Designing a nanobody against a glutaredoxin

A tryptophan on a helix is the landmark of this site on glutaredoxin from Desulfuromonas thiophila. Around it, helix and loop residues offer a mix of nonpolar side chains and arginines. Every statement about binding here comes from a prediction, with structures and outcomes alike computed rather than measured.

Target sequence: MPEIHFYFSPLCPRCRGARRELERLRQQRPDLTIEEINVLRQPLRSWRAGIRLIPALQAGAQHLSGLWLNPAQLQAFLDRLDADNDRLD

Starting nanobody: QVQLQESGGGLVQPGGSLRLSCAASGSITIFTVMGWYRQAPGKQRELVAAIAYGGDTDYADSVKGRFTISRDNAKNTVYLQMNSLKPEDTAVYYCTALDFLRGNTYWGQGTQVTVSS

Residues are numbered sequentially along each chain, not by an antibody scheme. At the start, binder Val33, Tyr37, Leu47 and Ala50 surround target Trp47, and binder Asp58 forms a salt bridge with target Arg48. In the binder's third binding loop, CDR3, Phe100 and Leu101 use their backbones to hydrogen-bond with target Ile54 and Arg14, respectively.

1. Q: Binder Gly103, in CDR3, grazes target Arg52 and Leu53. What does Gly103Lys do? A: Predicted affinity falls, so the start remains the running best. The variant has no reliable pose, and the reason must be inferred: lysine may bring unwelcome bulk and positive charge next to an arginine.

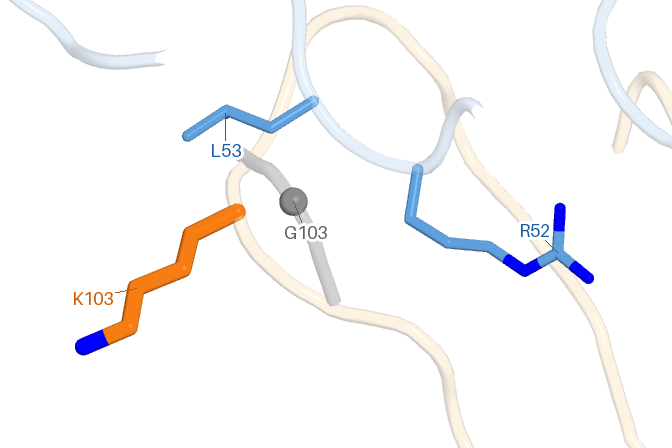
Gly103Lys near target Arg52 and Leu53, with the old side chain gray, the new one orange and target residues blue. Only one of the repeated predictions is pictured each time, with dashes for its possible hydrogen bonds; the text counts only contacts that most of the models share.

2. Q: Binder Asp56, in CDR2, brushes target Leu44. Binder Phe100 lies against target Val39, Pro43, Ser46, Ile51, Arg52 and Ile54, and binder Leu101 against target Cys12 and Ile54. How do Asp56Val, Phe100Leu and Leu101Met fare together? A: Predicted affinity rises, and this becomes the running best. Val56 meets target Arg41, Leu100 retains Val39, Arg52 and Ile54, and Met101 keeps its predecessor's partners. Both backbone hydrogen bonds persist. Binder Ala50 and Ala52 gain target Leu44 and Leu40, respectively, while binder Leu98 loses Arg52. The nanobody may settle differently, but no single edit can take the credit.

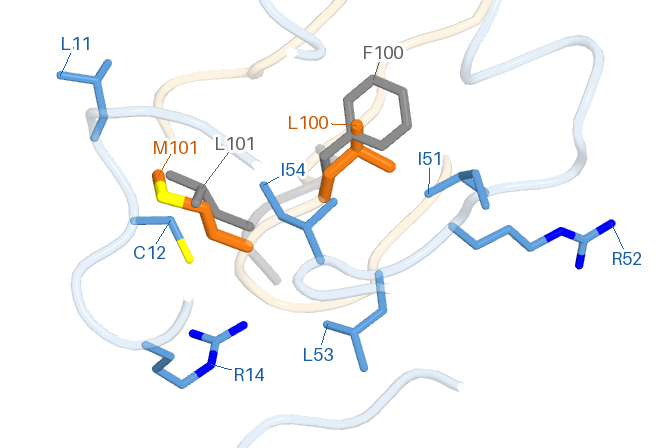
Phe100Leu and Leu101Met with target Cys12, Arg14, Ile51, Arg52 and Ile54.

3. Q: What if Gly103Leu puts an uncharged side chain where glycine skims target Arg52 and Leu53? A: The variant scores far below the running best and cannot be placed with confidence. Charge alone therefore seems not to explain round 1, and space may be tight.

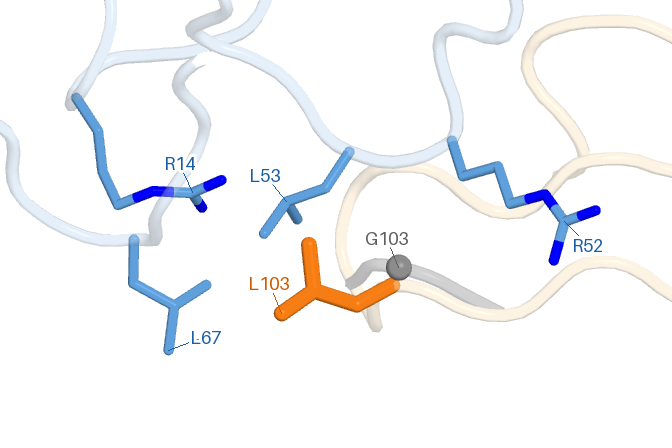
Gly103Leu, overlaid on the earlier pose, with target Arg14, Arg52, Leu53 and Leu67.

4. Q: Binder Thr105, in CDR3, only just reaches target Arg52. What follows from Thr105Tyr? A: Predicted affinity falls, and threonine stays. The tyrosine does rest against Arg52, often a favorable pairing, so the contacts do not explain the loss.

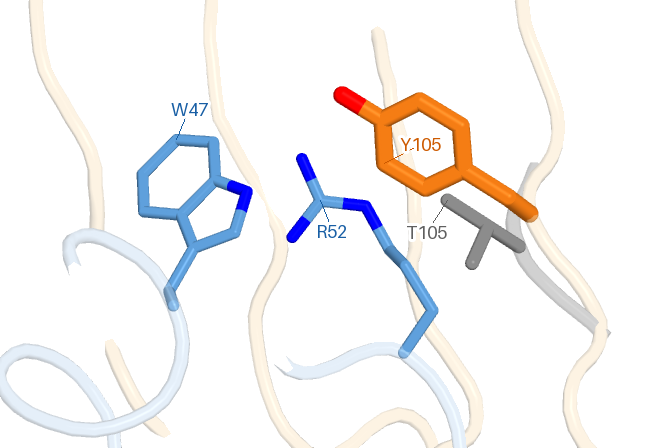
Thr105Tyr with target Trp47 and Arg52.

5. Q: Binder Val56 touches target Arg41, binder Tyr59 grazes target Leu44, and binder Met101 meets target Cys12 and Ile54. What comes of Val56Asp, Tyr59Ile and Met101Phe? A: The trio scores below the running best and is dropped. Asp56 brushes Leu44, Ile59 has no lasting partner, and Phe101 meets target Ser9 and Ile54. Binder Asp58 gains its salt bridge and binder Val33 and Ala52 gain Leu44, while binder Leu47 and Ala50 lose contacts with the helix. These shifts do not single out a cause.

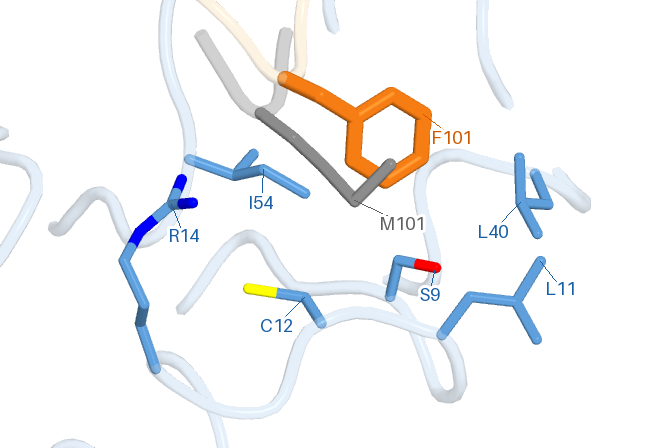
Met101Phe with target Ser9, Leu11, Cys12, Arg14 and Ile54.

6. Q: How does a small polar side chain, Gly103Ser, compare with glycine at the fringe of target Arg52 and Leu53? A: Predicted affinity falls steeply, with no dependable pose. Since even serine is costly, the loop may need either the empty space or a backbone bend that glycine adopts most easily.

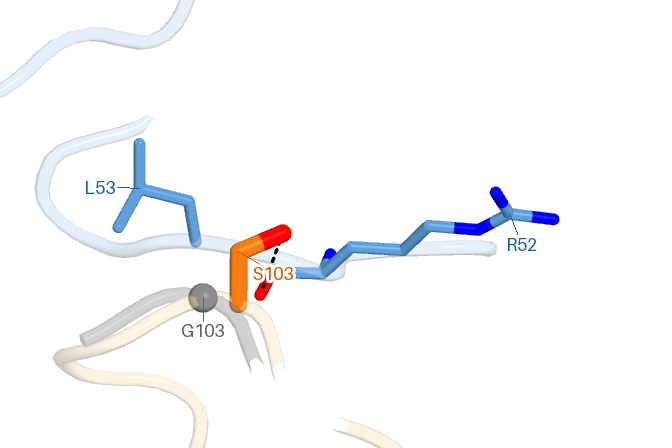
Gly103Ser with target Arg52 and Leu53.

7. Q: Binder Ala50 contacts target Leu44, binder Val56 target Arg41, and binder Met101 target Cys12 and Ile54. What happens with Ala50Phe, Val56Leu and Met101Gln? A: The set scores far below the running best, and its placement is uncertain. A ring at 50 could crowd the helix, or glutamine could suit nonpolar neighbors poorly, but the effects cannot be separated.

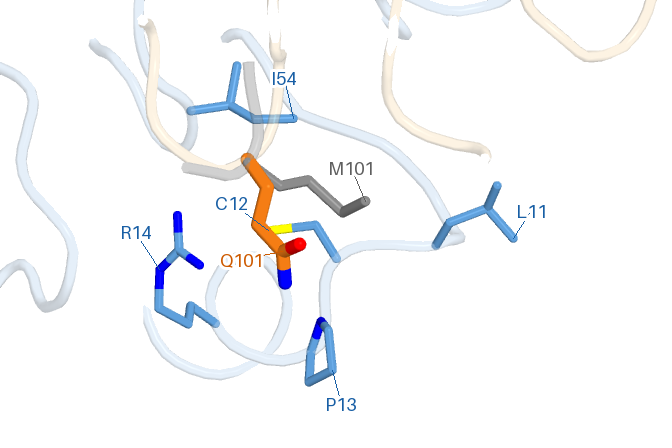
Met101Gln, overlaid on the earlier pose, with target Leu11, Cys12, Arg14 and Ile54.

8. Q: Binder Thr32, in CDR1, skims target Val39 and Leu40. Binder Leu100 touches target Val39, Arg52 and Ile54, and binder Met101 target Cys12 and Ile54. Where do Thr32His, Leu100Phe and Met101Phe lead? A: Predicted affinity rises, and all three join the running best. His32 leans on Leu40. Phe100 spans target Val39, Pro43, Ser46, Ile51 and Arg52, while Phe101 covers target Ser9, Leu11 and Cys12. Target Leu44 passes from binder Leu47 and Ala50 to binder Val33, Ala52 and Val56. The two phenyl rings plausibly bury more surface, though this round isolates neither.

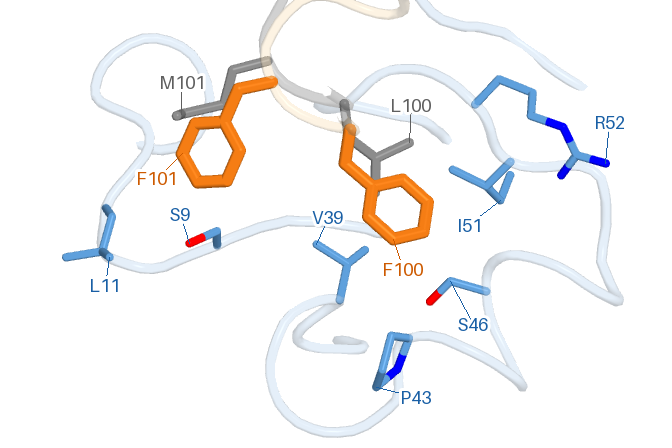
Leu100Phe and Met101Phe with target Ser9, Leu11, Val39, Pro43, Ser46, Ile51 and Arg52.

9. Q: Binder Ala52, in CDR2, sits against target Pro43 and Leu44. What is the effect of Ala52Ile? A: There is a large fall in predicted affinity, and alanine stays. No trustworthy pose emerges. Isoleucine matches these nonpolar partners chemically, so its branched bulk is the likelier problem.

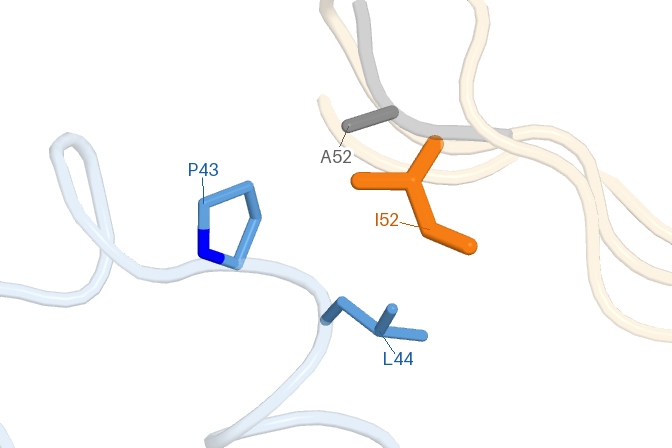
Ala52Ile with target Pro43 and Leu44.

10. Q: Binder Ala52 has those same partners, binder Thr57 grazes target Leu44, and binder Gly103 borders target Arg52 and Leu53. How about Ala52Phe, Thr57Leu and Gly103Asn? A: This variant scores far below the running best and has no convincing pose. That fits the earlier costs of enlarging 52 or 103, while the effect of Thr57Leu remains unknown.

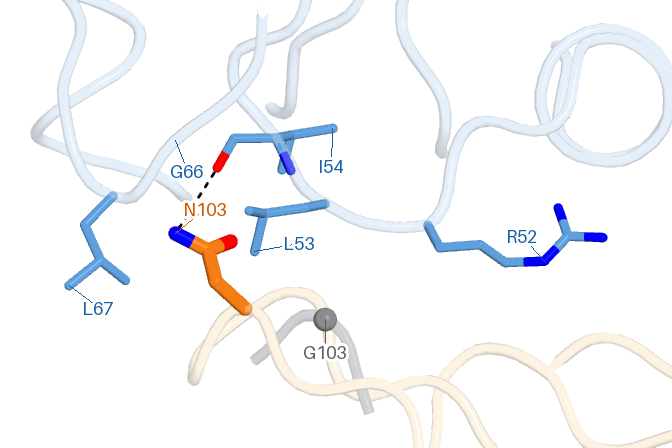
Gly103Asn with target Arg52, Leu53, Ile54, Gly66 and Leu67.

11. Q: Binder Phe101 covers target Ser9, Leu11 and Cys12. What does Phe101Leu do on its own? A: Predicted affinity falls, so phenylalanine is retained. Leucine keeps Cys12 and the backbone bond to target Arg14, but trades Ser9 and Leu11 for target Ile54. Binder Ala52 and Val56 lose target Leu44, although binder Tyr37 gains a hydrogen bond to target Trp47. The ring's reach along the target loop probably matters.

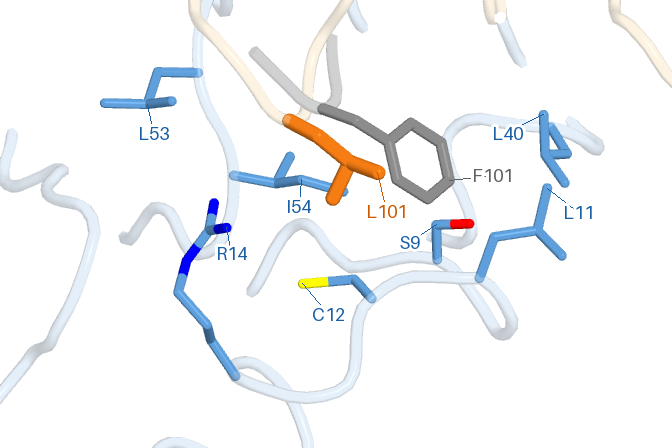
Phe101Leu with target Ser9, Leu11, Cys12, Arg14 and Ile54.

12. Q: Binder Val56 now rests on target Leu44. How does Val56Asp fare alone? A: It scores above the running best and replaces it. Aspartate makes only glancing contact with Leu44, so the contacts do not explain the gain. A negative charge may suit this arginine-rich surface, but no new salt bridge appears.

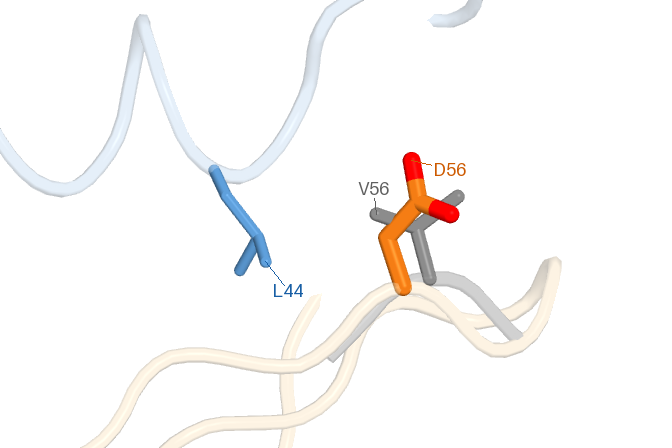
Val56Asp with target Leu44.

13. Q: Binder Phe100 nestles among target Val39, Pro43, Ser46, Ile51 and Arg52. What does Phe100Ile change? A: Predicted affinity falls sharply, and the edit is discarded. Isoleucine keeps the backbone bond and gains packing against target Leu53 and Ile54, but gives up Pro43, Ser46 and Ile51. Binder Val33 also loses target Pro43 and Leu44. The shorter side chain apparently cannot reach from loop to helix as the ring does.

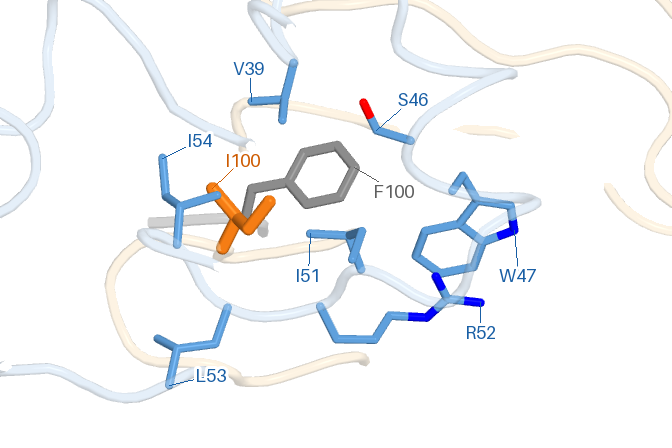
Phe100Ile with target Val39, Ser46, Ile51, Arg52, Leu53 and Ile54.

14. Q: Binder Leu98, in CDR3, touches target Trp47 and Arg52. What happens with Leu98Ser? A: It scores below the running best. Serine keeps Trp47 but loses Arg52, probably because a short polar side chain offers less surface for packing.

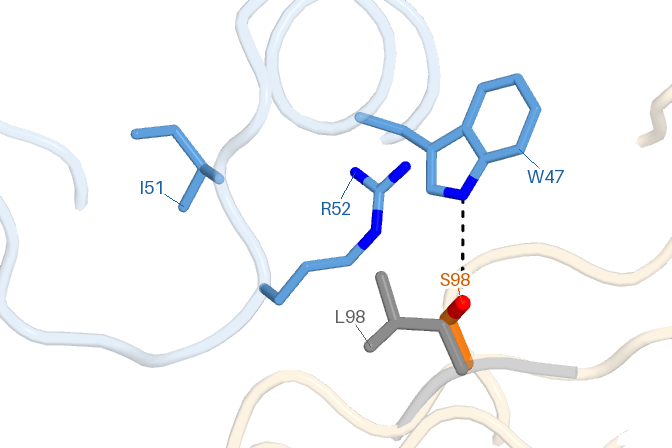
Leu98Ser with target Trp47, Ile51 and Arg52.

15. Q: And Leu98Met, which offers a flexible nonpolar chain to the same two target residues? A: Predicted affinity falls here too, so leucine stays. Methionine touches both Trp47 and Arg52, leaving no lost contact to blame. Leucine's branched shape may fit more closely or cost less to hold still.

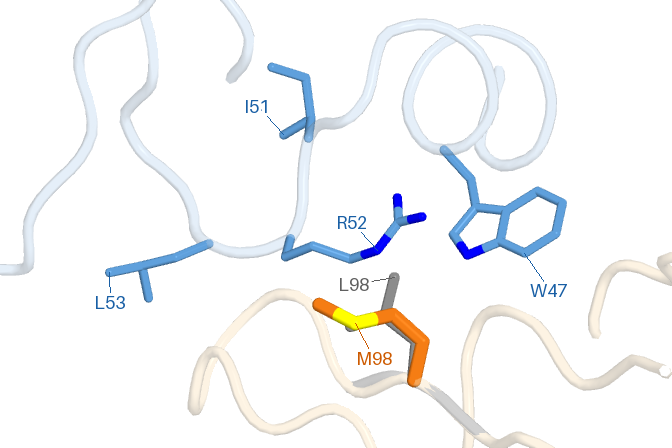
Leu98Met with target Trp47, Ile51, Arg52 and Leu53.

16. Q: Binder Val33, in CDR1, contacts target Pro43, Leu44 and Trp47. Binder Phe100 fills the patch described in round 13, and binder Arg102 brushes target Leu53. What do Val33Ile, Phe100Met and Arg102Tyr yield? A: The combination scores far below the running best, without a reliable pose. Crowding at 33 and loss of the ring at 100 are both plausible causes, but neither is isolated.

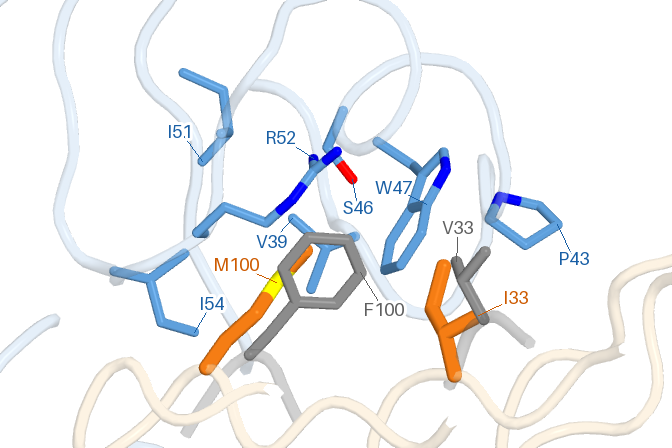
Phe100Met and Val33Ile with target Val39, Pro43, Ser46, Trp47 and Arg52.

17. Q: With binder Val33 and Phe100 seated as before and binder Asp56 skimming target Leu44, how do Val33Asp, Asp56Asn and Phe100Val compare? A: Predicted affinity falls a long way, and none is kept. The pose is unresolved. Burying a charge against the nonpolar helix face could be costly, as could shrinking residue 100.

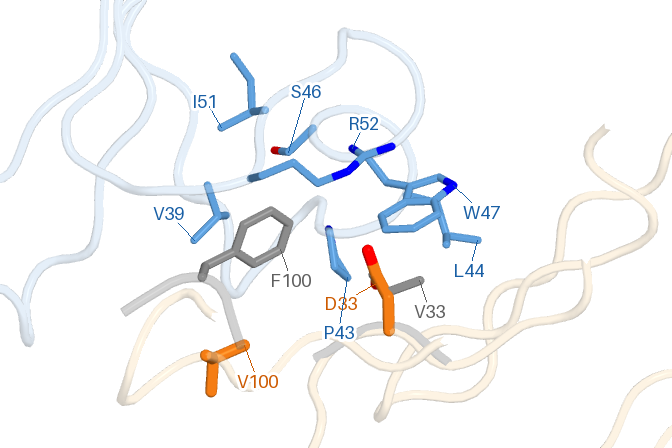
Phe100Val and Val33Asp, overlaid on the earlier pose, with target Val39, Pro43, Leu44, Trp47 and Arg52.

18. Q: Binder Ala50 lightly touches target Leu44 and Trp47, binder Thr96 presses against that tryptophan, and binder Gly103 borders target Arg52 and Leu53. What results from Ala50Ile, Thr96Leu and Gly103Trp? A: The variant scores far below the running best and finds no clear placement. Every edit adds bulk. Losing glycine might suffice, so the other two cannot be judged.

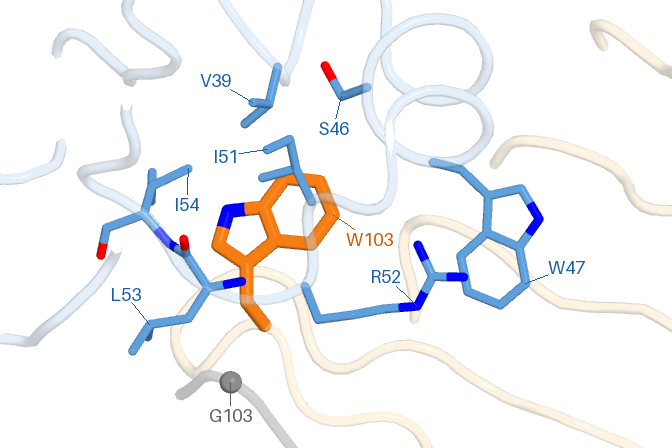
Gly103Trp, overlaid on the earlier pose, with target Trp47, Ile51, Arg52, Leu53 and Ile54.

19. Q: Binder His32 now grazes target Leu40 and Pro43, binder Phe100 holds its usual patch, and binder Phe101 covers target Ser9 and Leu11. What do His32Thr, Phe100Met and Phe101Leu do? A: Predicted affinity falls heavily, leaving the running best unchanged. Thr32 meets Pro43, Met100 loses target Pro43 and Ile51 while gaining Trp47, and Leu101 shifts to target Ile54. Both backbone hydrogen bonds survive, which suggests that they cannot make up for poorer side-chain fit.

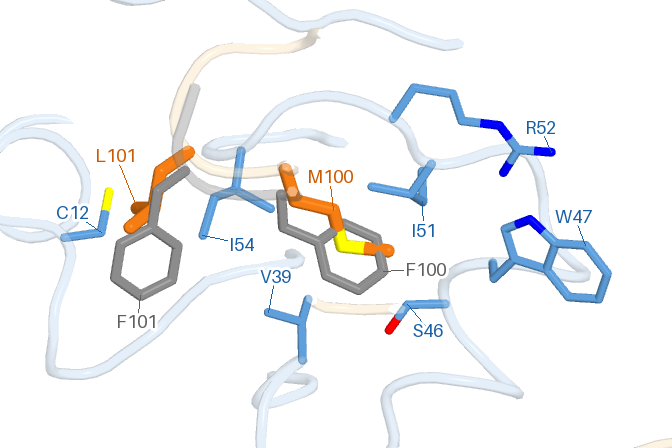
Phe100Met and Phe101Leu with target Cys12, Val39, Ser46, Trp47, Arg52 and Ile54.

The overall best is the design from round 12: QVQLQESGGGLVQPGGSLRLSCAASGSITIFHVMGWYRQAPGKQRELVAAIAYGGDTDYADSVKGRFTISRDNAKNTVYLQMNSLKPEDTAVYYCTALDFFRGNTYWGQGTQVTVSS

It differs from the start only by Thr32His and Leu101Phe, since positions 56 and 100 have returned to their original residues. Its predicted affinity is far above that of the start, and its interface is modelled with moderate confidence.

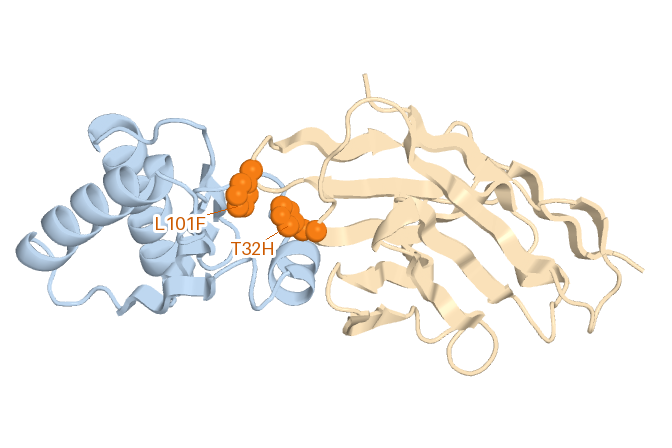
The final complex, with the target pale blue, the binder pale orange and side chains that differ from the start as orange spheres.

Against this target, the predictions favor two neighboring aromatic rings in CDR3. Binder Phe100 spans target Val39, Pro43, Ser46, Ile51 and Arg52, and binder Phe101 reaches target Ser9 and Leu11, while their backbones bond to target Ile54 and Arg14. Target Trp47 is held by binder Val33, Tyr37, Thr96 and Leu98, with leucine preferred to serine or methionine at 98. Binder Asp58 pairs with target Arg48, and aspartate scores above valine at binder position 56 when compared directly. Binder His32 belongs to the best design, but is never tested alone.

The predictions also favor keeping binder Ala52 small and Gly103 free of a side chain. They argue against adding bulk at those positions, placing tyrosine at 105, or trading either phenylalanine of the final design for an aliphatic side chain.